# Nanobody mutants against a Dysgonomonas Fe-S metabolism protein

The starting design was a 116-residue nanobody (VHH) directed at an Fe-S metabolism associated domain-containing protein from Dysgonomonas. All structures and binding changes described here were computed, and none was measured.

Target sequence: MTLQEKQTEFIELFNSLESWTDRFQFLIDIGSGLDGLPEVMKCTLTQITSCNSRTFFYPSVFDGIVHIRGWSNSAIMSGLIAMLQMIFNGCQVDEIWEAKILNTIDFHLRTDLINNLTEQRKSGLLEMINRVIRL

Starting binder: QVQLVESGGGLVQPRGSLRLSCAASGFTFSFYSMSWYRQAPGKEREMVSTINNNGGRTNYSDSVKGRFTISRDNAKNTVYLHMNSLKPEDTAVYYCNAKIAKRDPWGQGTQVTVSS

Modelled complex:
């Protein structure tokens, strides 16, 4: 599936959950399945500095395919990393470049996440999105 | 288009075992919780088991706890139901399901018959 199809599908899924309690529980649940990050990769270069939690985020490209790895000591931040994996992992990096040019990466707005996270978590999410779109 | 295809049913003796499979296509399988339901003749469809999107959380109806195991393979877009210690009361058509917003898809099901 394309990046835009996955983004649309995620927005529909997330918005179908009836309450913010359910939506945060969904994030916590998907974050608990996060594979983690090798200890050597928990460093200044991968650290998300705009949030209070210890959060490390490493998007990369291999053979033109996006791969996201990350770890956090925060259940919510782990869920946000896992959400970014759901949307972006396996996409062609050309899709990211096109979406940046067209300004079509907006799931954080269309799910209203931007208004329902603490300022620190909002800043962390925006920093992680920015690292993906700069690949 | 969303498609769910159940397989692996058949005729089995009491206390026997079967593994049901459900192949999914037309949606991003790893986004969704999957469920198994069953329907015996003249009865309402009932939930058998559920599994969340990454496999970390499962639930079972009381009638199948300890005998059935749900699992999924997101690389193969497939959910499984391993059925052990089968009883005549387990005879039904088994369906898998995914809650995909307003599109509540169902397949044709697979018949499980446990001989008395």
């Amino acid at each position: 599936m394309t990046l835009q199809e996955k983004q649309t599908e995620f927005i529909e899924l997330f918005n179908s959950l009836e309450s913010w309690t359910d939506r945060f529980q969904f994030l916590i649940d998907i974050g608990s399945g996060l594979d983690g990050l090798p200890e050597v990769m928990k460093c200044t270069l991968t650290q998300i500095t705009s949030c209070n939690s210890r959060t490390f985020f490493y998007p990369s490209v291999f053979d033109g395919i996006v791969h996201i790895r990350g770890w956090s000591n925060s259940a919510i931040m782990s869920g946000l990393i896992a959400m970014l994996q759901m949307i972006f992992n396996g996409c062609q990096v050309d899709e990211i470049w096109e979406a940046k040019i067209l300004n079509t990466i907006d799931f954080h707005l269309r799910t209203d996440l931007i208004n329902n996270l603490t300022e620190q978590r909002k800043s962390g999410l925006l920093e992680m999105i920015n690292r993906v779109i700069r690949l | 288009q969303v498609q769910l295809v159940e397989s692996g049913g058949g005729l089995v003796q009491p206390r026997g075992s079967l593994r049901l499979s459900c192949a999914a296509s037309g949606f991003t399988f790893s986004f969704y919780s999957m469920s198994w339901y069953r329907q015996a003749p003249g009865k309402e469809r009932e939930m058998v088991s559920t599994i969340n999107n990454n496999g970390g959380r499962t639930n079972y109806s009381d009638s199948v706890k300890g005998r059935f195991t749900i699992s999924r393979d997101n690389a193969k877009n497939t959910v499984y139901l391993h059925m052990n210690s089968l009883k005549p009361e387990d005879t039904a058509v088994y369906y898998c399901n995914a809650k995909i917003a307003k599109r509540d898809p169902w397949g044709q099901g697979t018949q499980v018959t446990v001989s008395s």

The binder, numbered sequentially rather than by an antibody scheme, rested mainly on CDR1. Its Thr28 and Tyr32 hydrogen-bonded to target Glu9, Tyr32 also met Leu13, and Phe31 lay against Glu9, Phe10 and Met86. In CDR2, Arg57 formed a salt bridge with target Asp29. Each mutant was compared with the parent sequence, the best design up to that point.

## 1. T28V/N54D

Binder Thr28 hydrogen-bonded to target Glu9, while Asn54 in CDR2 grazed Asp29, Ile30 and Gly33. The mutant's predicted hold on the target was far weaker, and no reliable pose emerged. Removing the threonine hydroxyl or placing a negative charge near Asp29 could each have been responsible.

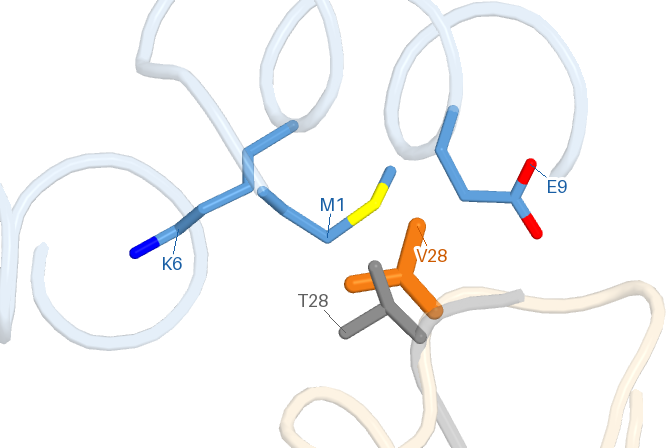
T28V beside target Met1, Lys6 and Glu9, with the old side chain gray, the new one orange and target residues blue. Throughout, dashed lines are the polar contacts of just the one model drawn; the text counts only contacts that most of the models share.

## 2. N53W/G56W

In CDR2, Asn53 only brushed target Ile30 and Met86, and Gly56 had no lasting contact. Predicted binding improved, and this mutant became the parent sequence. Trp53 hydrogen-bonded to the target's Ile30 backbone and covered Ile30, Ala82, Gln85 and Met86, while Trp56 met Asp35. The pose shifted: binder Asn54 gained a hydrogen bond to the Gly33 backbone, and Arg57 lost its salt bridge. Added buried surface probably helped, though neither tryptophan could be credited alone.

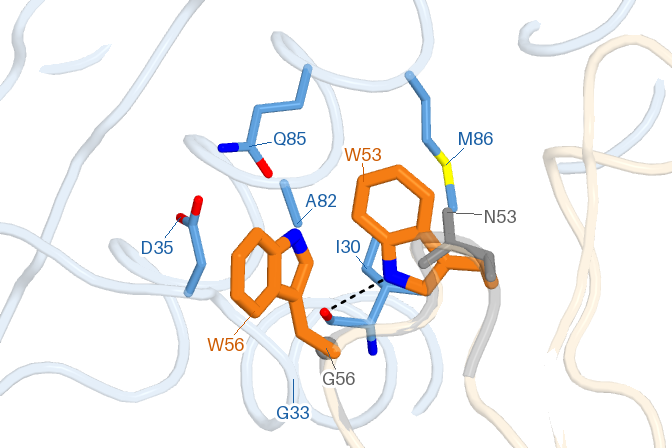
N53W/G56W near target Ile30, Asp35, Ala82 and Met86, with the old binder laid onto the new pose.

## 3. F31Y

Binder Phe31 now sat against target Lys6, Glu9, Phe10, Leu13 and Met86. The mutation sent predicted binding sharply down, leaving the placement uncertain. The added hydroxyl may not have fitted this largely nonpolar patch with CDR1 as it then stood.

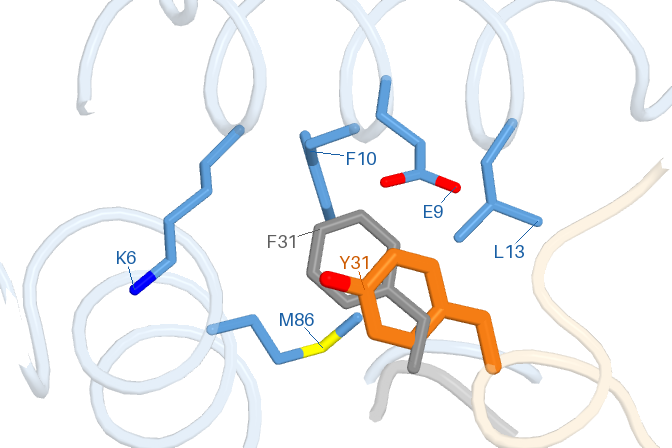
F31Y among target Lys6, Glu9, Phe10, Leu13 and Met86.

## 4. W53F

Binder Trp53 spanned target Ile30, Ala82, Gln85 and Met86 and bonded to the Ile30 backbone. With phenylalanine, the modelled hold was much weaker and no convincing complex formed. The smaller ring cannot donate a hydrogen bond, so aromatic character alone seemed insufficient.

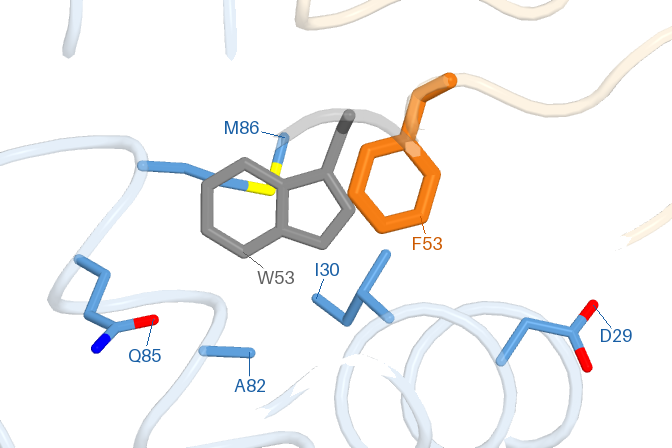
W53F near target Ile30, Ala82, Gln85 and Met86.

## 5. W53K/R57Y

This mutant replaced the same tryptophan along with binder Arg57, which touched target Ser32 and Gly33 and hydrogen-bonded to the Ser32 backbone. Computed binding deteriorated severely, and the pose was unresolved. Lysine probably suited the nonpolar Ile30 and Met86 surface poorly, but losing the arginine may also have mattered.

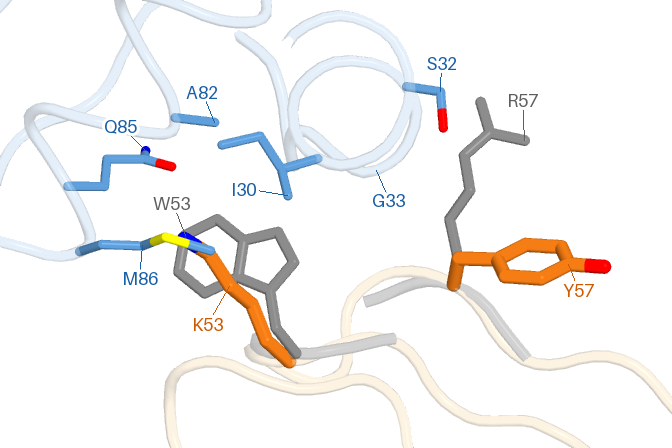
W53K/R57Y near target Ile30, Ser32, Gly33 and Met86, laid onto the earlier design's pose.

## 6. F31I/R57P

Binder Phe31 contacted the patch around target Phe10, and Arg57 held the Ser32 backbone. Expected binding fell far below that of the parent sequence, with no trustworthy pose. Isoleucine lacks the flat ring, and proline restricts the backbone and donates no hydrogen bond, so either could have been costly.

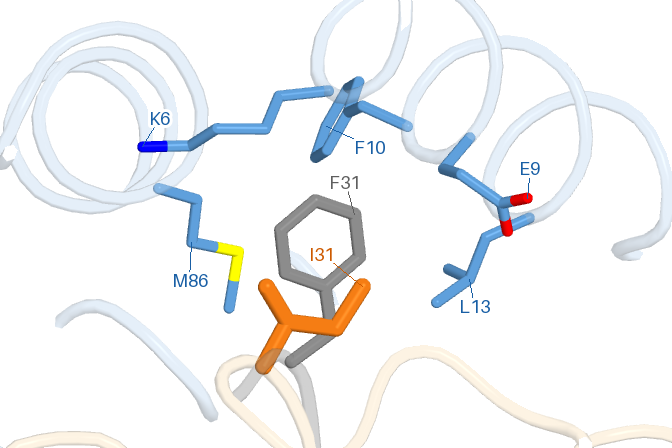
F31I near target Phe10, Leu13 and Met86, laid onto the earlier design's pose.

## 7. F31Q/N52Q

Binder Phe31, beside target Phe10 and Leu13, was changed together with Asn52, a CDR2 residue that skimmed Gly33. The predicted hold was much weaker, and the binder could not be placed reliably. A polar amide in the nonpolar patch was a plausible cause, although the mutations were not separated.

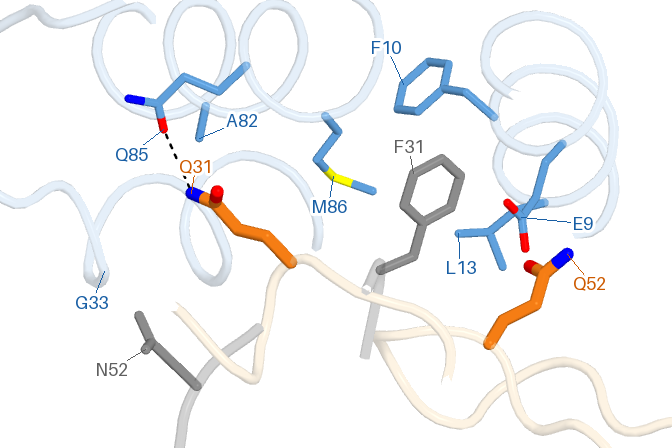
F31Q/N52Q near target Phe10, Leu13, Gly33 and Met86.

## 8. F31I/R57T

The binder again gave up the ring on target Phe10 and the arginine at Ser32. Modelled binding deteriorated greatly, without a settled pose. Proline was therefore not needed for such a loss, but the roles of positions 31 and 57 remained entangled.

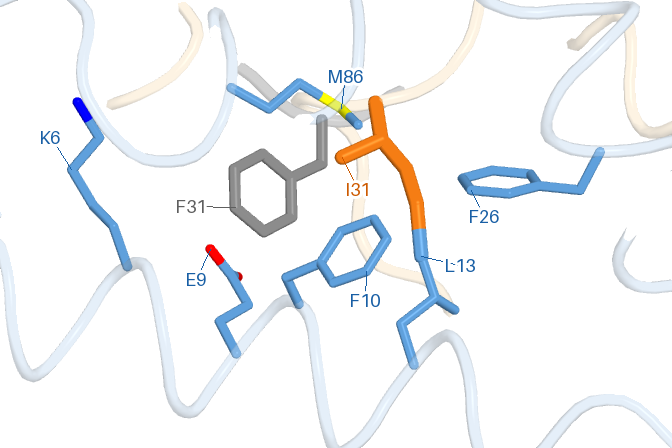
F31I near target Phe10, Leu13, Phe26 and Met86.

## 9. F27L/F31Y

In CDR1, Phe27 had no stable target contact, whereas Phe31 touched Lys6, Glu9, Phe10, Leu13 and Met86. Predicted binding went up, and both mutations were carried forward. Tyr31 kept those contacts except Lys6, and Leu27 remained off the interface. Binder Tyr32 lost target Leu13, but CDR3 gained contacts: Ile100 met Leu13 and Phe26, and Lys102 formed a salt bridge with Asp22. Since F31Y alone had been strongly unfavorable, Leu27 may have let CDR1 adjust to the tyrosine.

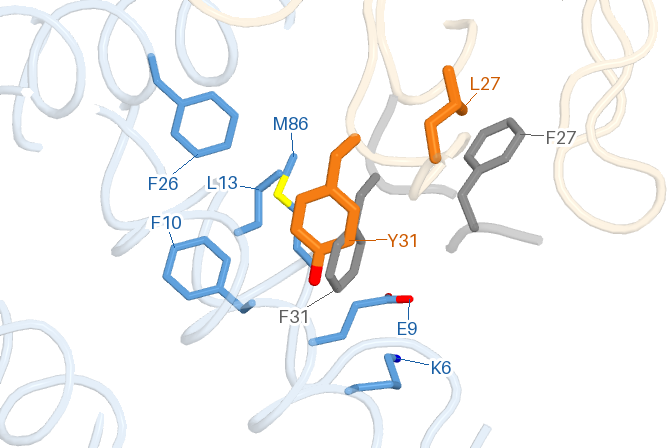
F27L/F31Y with target Glu9, Phe10, Leu13, Phe26 and Met86.

## 10. I100W

Binder Ile100 rested on target Leu13 and Phe26. The mutant's computed hold was weaker. Trp100 additionally reached Phe10 and Met86, but binder Arg103 lost a hydrogen bond to target Ser16. The bulky ring may have displaced CDR3, offsetting its wider contact.

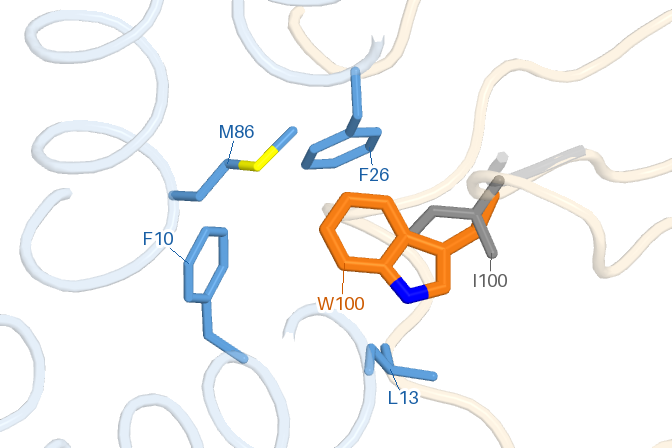
I100W near target Phe10, Leu13, Phe26 and Met86, with the old binder laid onto the new pose.

## 11. A101V

Ala101 in CDR3 made only glancing contact with target Leu17 and Asp22. Predicted binding improved greatly, and the mutant became the parent sequence. Val101 settled against target Asp22 and Phe26. Its two extra methyl groups probably filled space beside the aromatic ring without disturbing the loop.

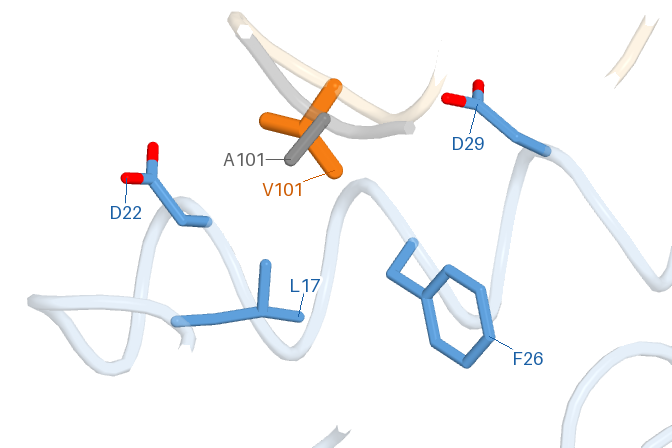
A101V near target Leu17, Asp22, Phe26 and Asp29.

## 12. Y31R

Binder Tyr31 lay on target Glu9, Phe10, Leu13 and Met86, and in this parent sequence it also hydrogen-bonded to the Phe10 backbone. Arginine brought expected binding steeply down, and no credible pose remained. Despite the nearby Glu9, a flexible, charged side chain apparently could not replace the ring.

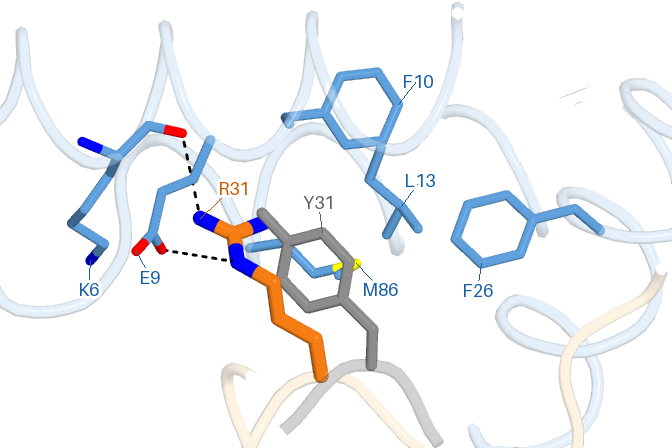
Y31R among target Glu9, Phe10, Leu13 and Met86.

## 13. I100G/V101L

Binder Ile100 and Val101 shared target Phe26 and touched Leu13 and Asp22, respectively. The modelled hold was far weaker, with no dependable placement. Glycine removed a nonpolar side chain and may have loosened CDR3, while leucine may have been too long for the space.

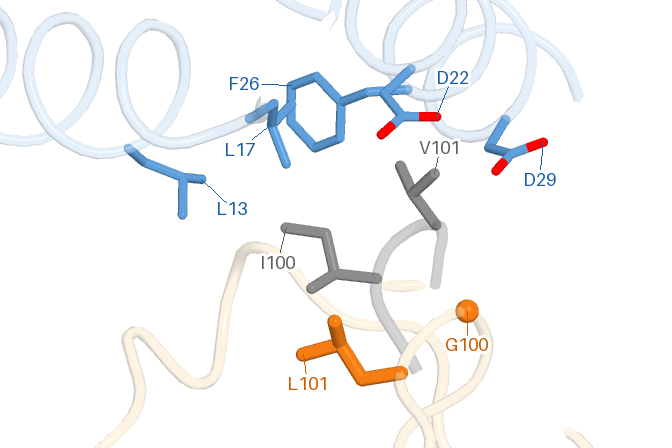
I100G/V101L near target Leu13, Asp22 and Phe26, laid onto the earlier design's pose.

## 14. S30V

Ser30 in CDR1 scarcely reached target Met86. Predicted binding remained comparable, and the parent sequence was retained. Val30 only grazed target Glu9 and Met86, probably burying too little surface to matter.

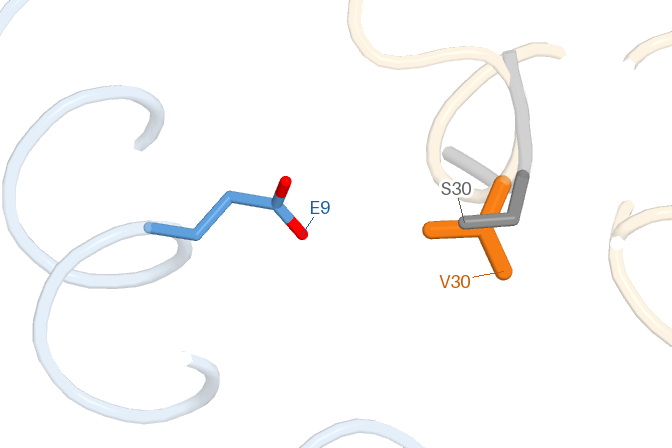
S30V beside target Glu9.

## 15. T28K/R103W

Binder Thr28 leaned on target Glu9, and Arg103 in CDR3 hydrogen-bonded to Ser16, including its backbone. Computed binding was about level, so neither mutation was kept. Lys28 touched Glu9 without forming a salt bridge, Trp103 lay against target Ser16 and Leu17, and binder Tyr31 lost its bond to Phe10. New packing may have balanced the lost hydrogen bonds.

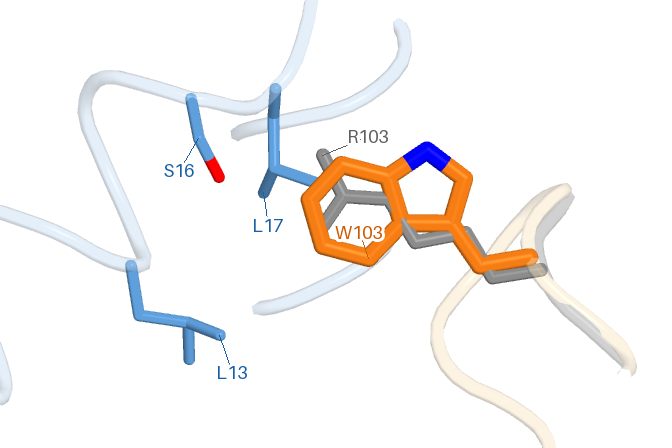
R103W near target Leu13, Ser16 and Leu17.

## 16. W53Y

Binder Trp53 now contacted target Ile30, Ala82 and Met86, still bonding to the Ile30 backbone. The mutant's predicted hold was weaker. Tyr53 preserved that bond but lost Ala82, while binder Arg57 gained a hydrogen bond to the target's Leu34 backbone. The smaller ring probably filled the site less completely.

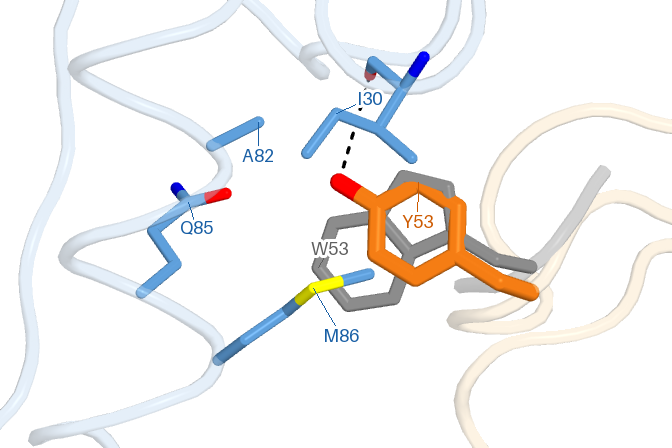
W53Y near target Ile30, Ala82, Gln85 and Met86.

## 17. W53L

Leucine replaced the same binder tryptophan on target Ile30, Ala82 and Met86. Modelled binding deteriorated markedly. Leu53 still touched Ile30 and Met86 but lost both Ala82 and the hydrogen bond, and binder Tyr31 lost its bond to target Phe10. Together with the other substitutions at 53, this suggested that both ring size and a hydrogen-bond donor mattered.

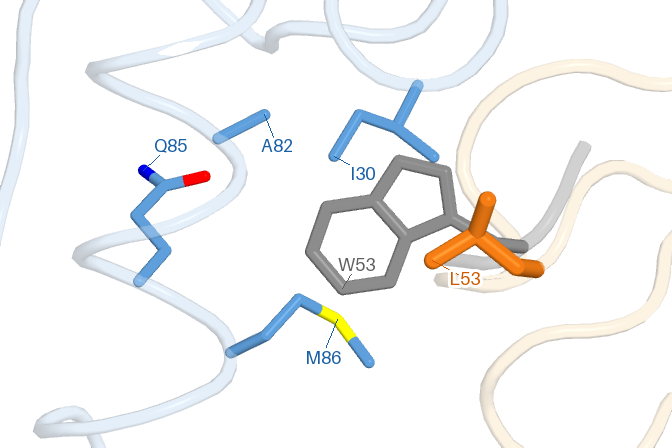
W53L near target Ile30, Ala82, Gln85 and Met86.

## The best design and what the target favors

Mutant 11, carrying F27L/F31Y/N53W/G56W/A101V, was the best overall. Its predicted binding was far stronger than that of the starting design, and its interface was modelled with confidence.

Final binder: QVQLVESGGGLVQPRGSLRLSCAASGLTFSYYSMSWYRQAPGKEREMVSTINWNGWRTNYSDSVKGRFTISRDNAKNTVYLHMNSLKPEDTAVYYCNAKIVKRDPWGQGTQVTVSS

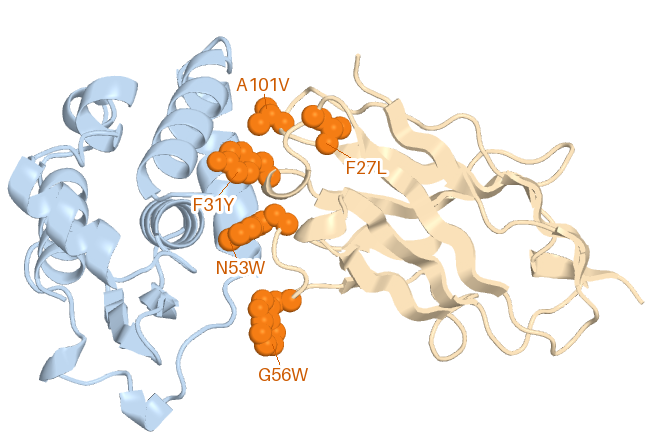
The final complex, with the target pale blue, the binder pale orange and side chains that differ from the start as orange spheres.

The predictions favored a binder covering the nonpolar helical surface formed by target Phe10, Leu13, Phe26, Ile30 and Met86. Binder position 53 was best as tryptophan, which reached target Ala82 and bonded to the Ile30 backbone. Position 31 favored an aromatic ring, with tyrosine succeeding only alongside Leu27. At 100 and 101, compact branched side chains, isoleucine and valine, suited target Phe26.

Around this core, binder Asn52, Asn54 and Arg57 bonded to the target backbone at Ser32 and Gly33, Trp56 met Asp35, Lys102 paired with Asp22, and Arg103 bonded to Ser16. Their individual contributions were not isolated. Position 30 tolerated valine, and 28 and 103 tolerated a joint change. The predictions argued against smaller side chains at 53, nonaromatic ones at 31, tryptophan at 100, and glycine at 100 paired with leucine at 101.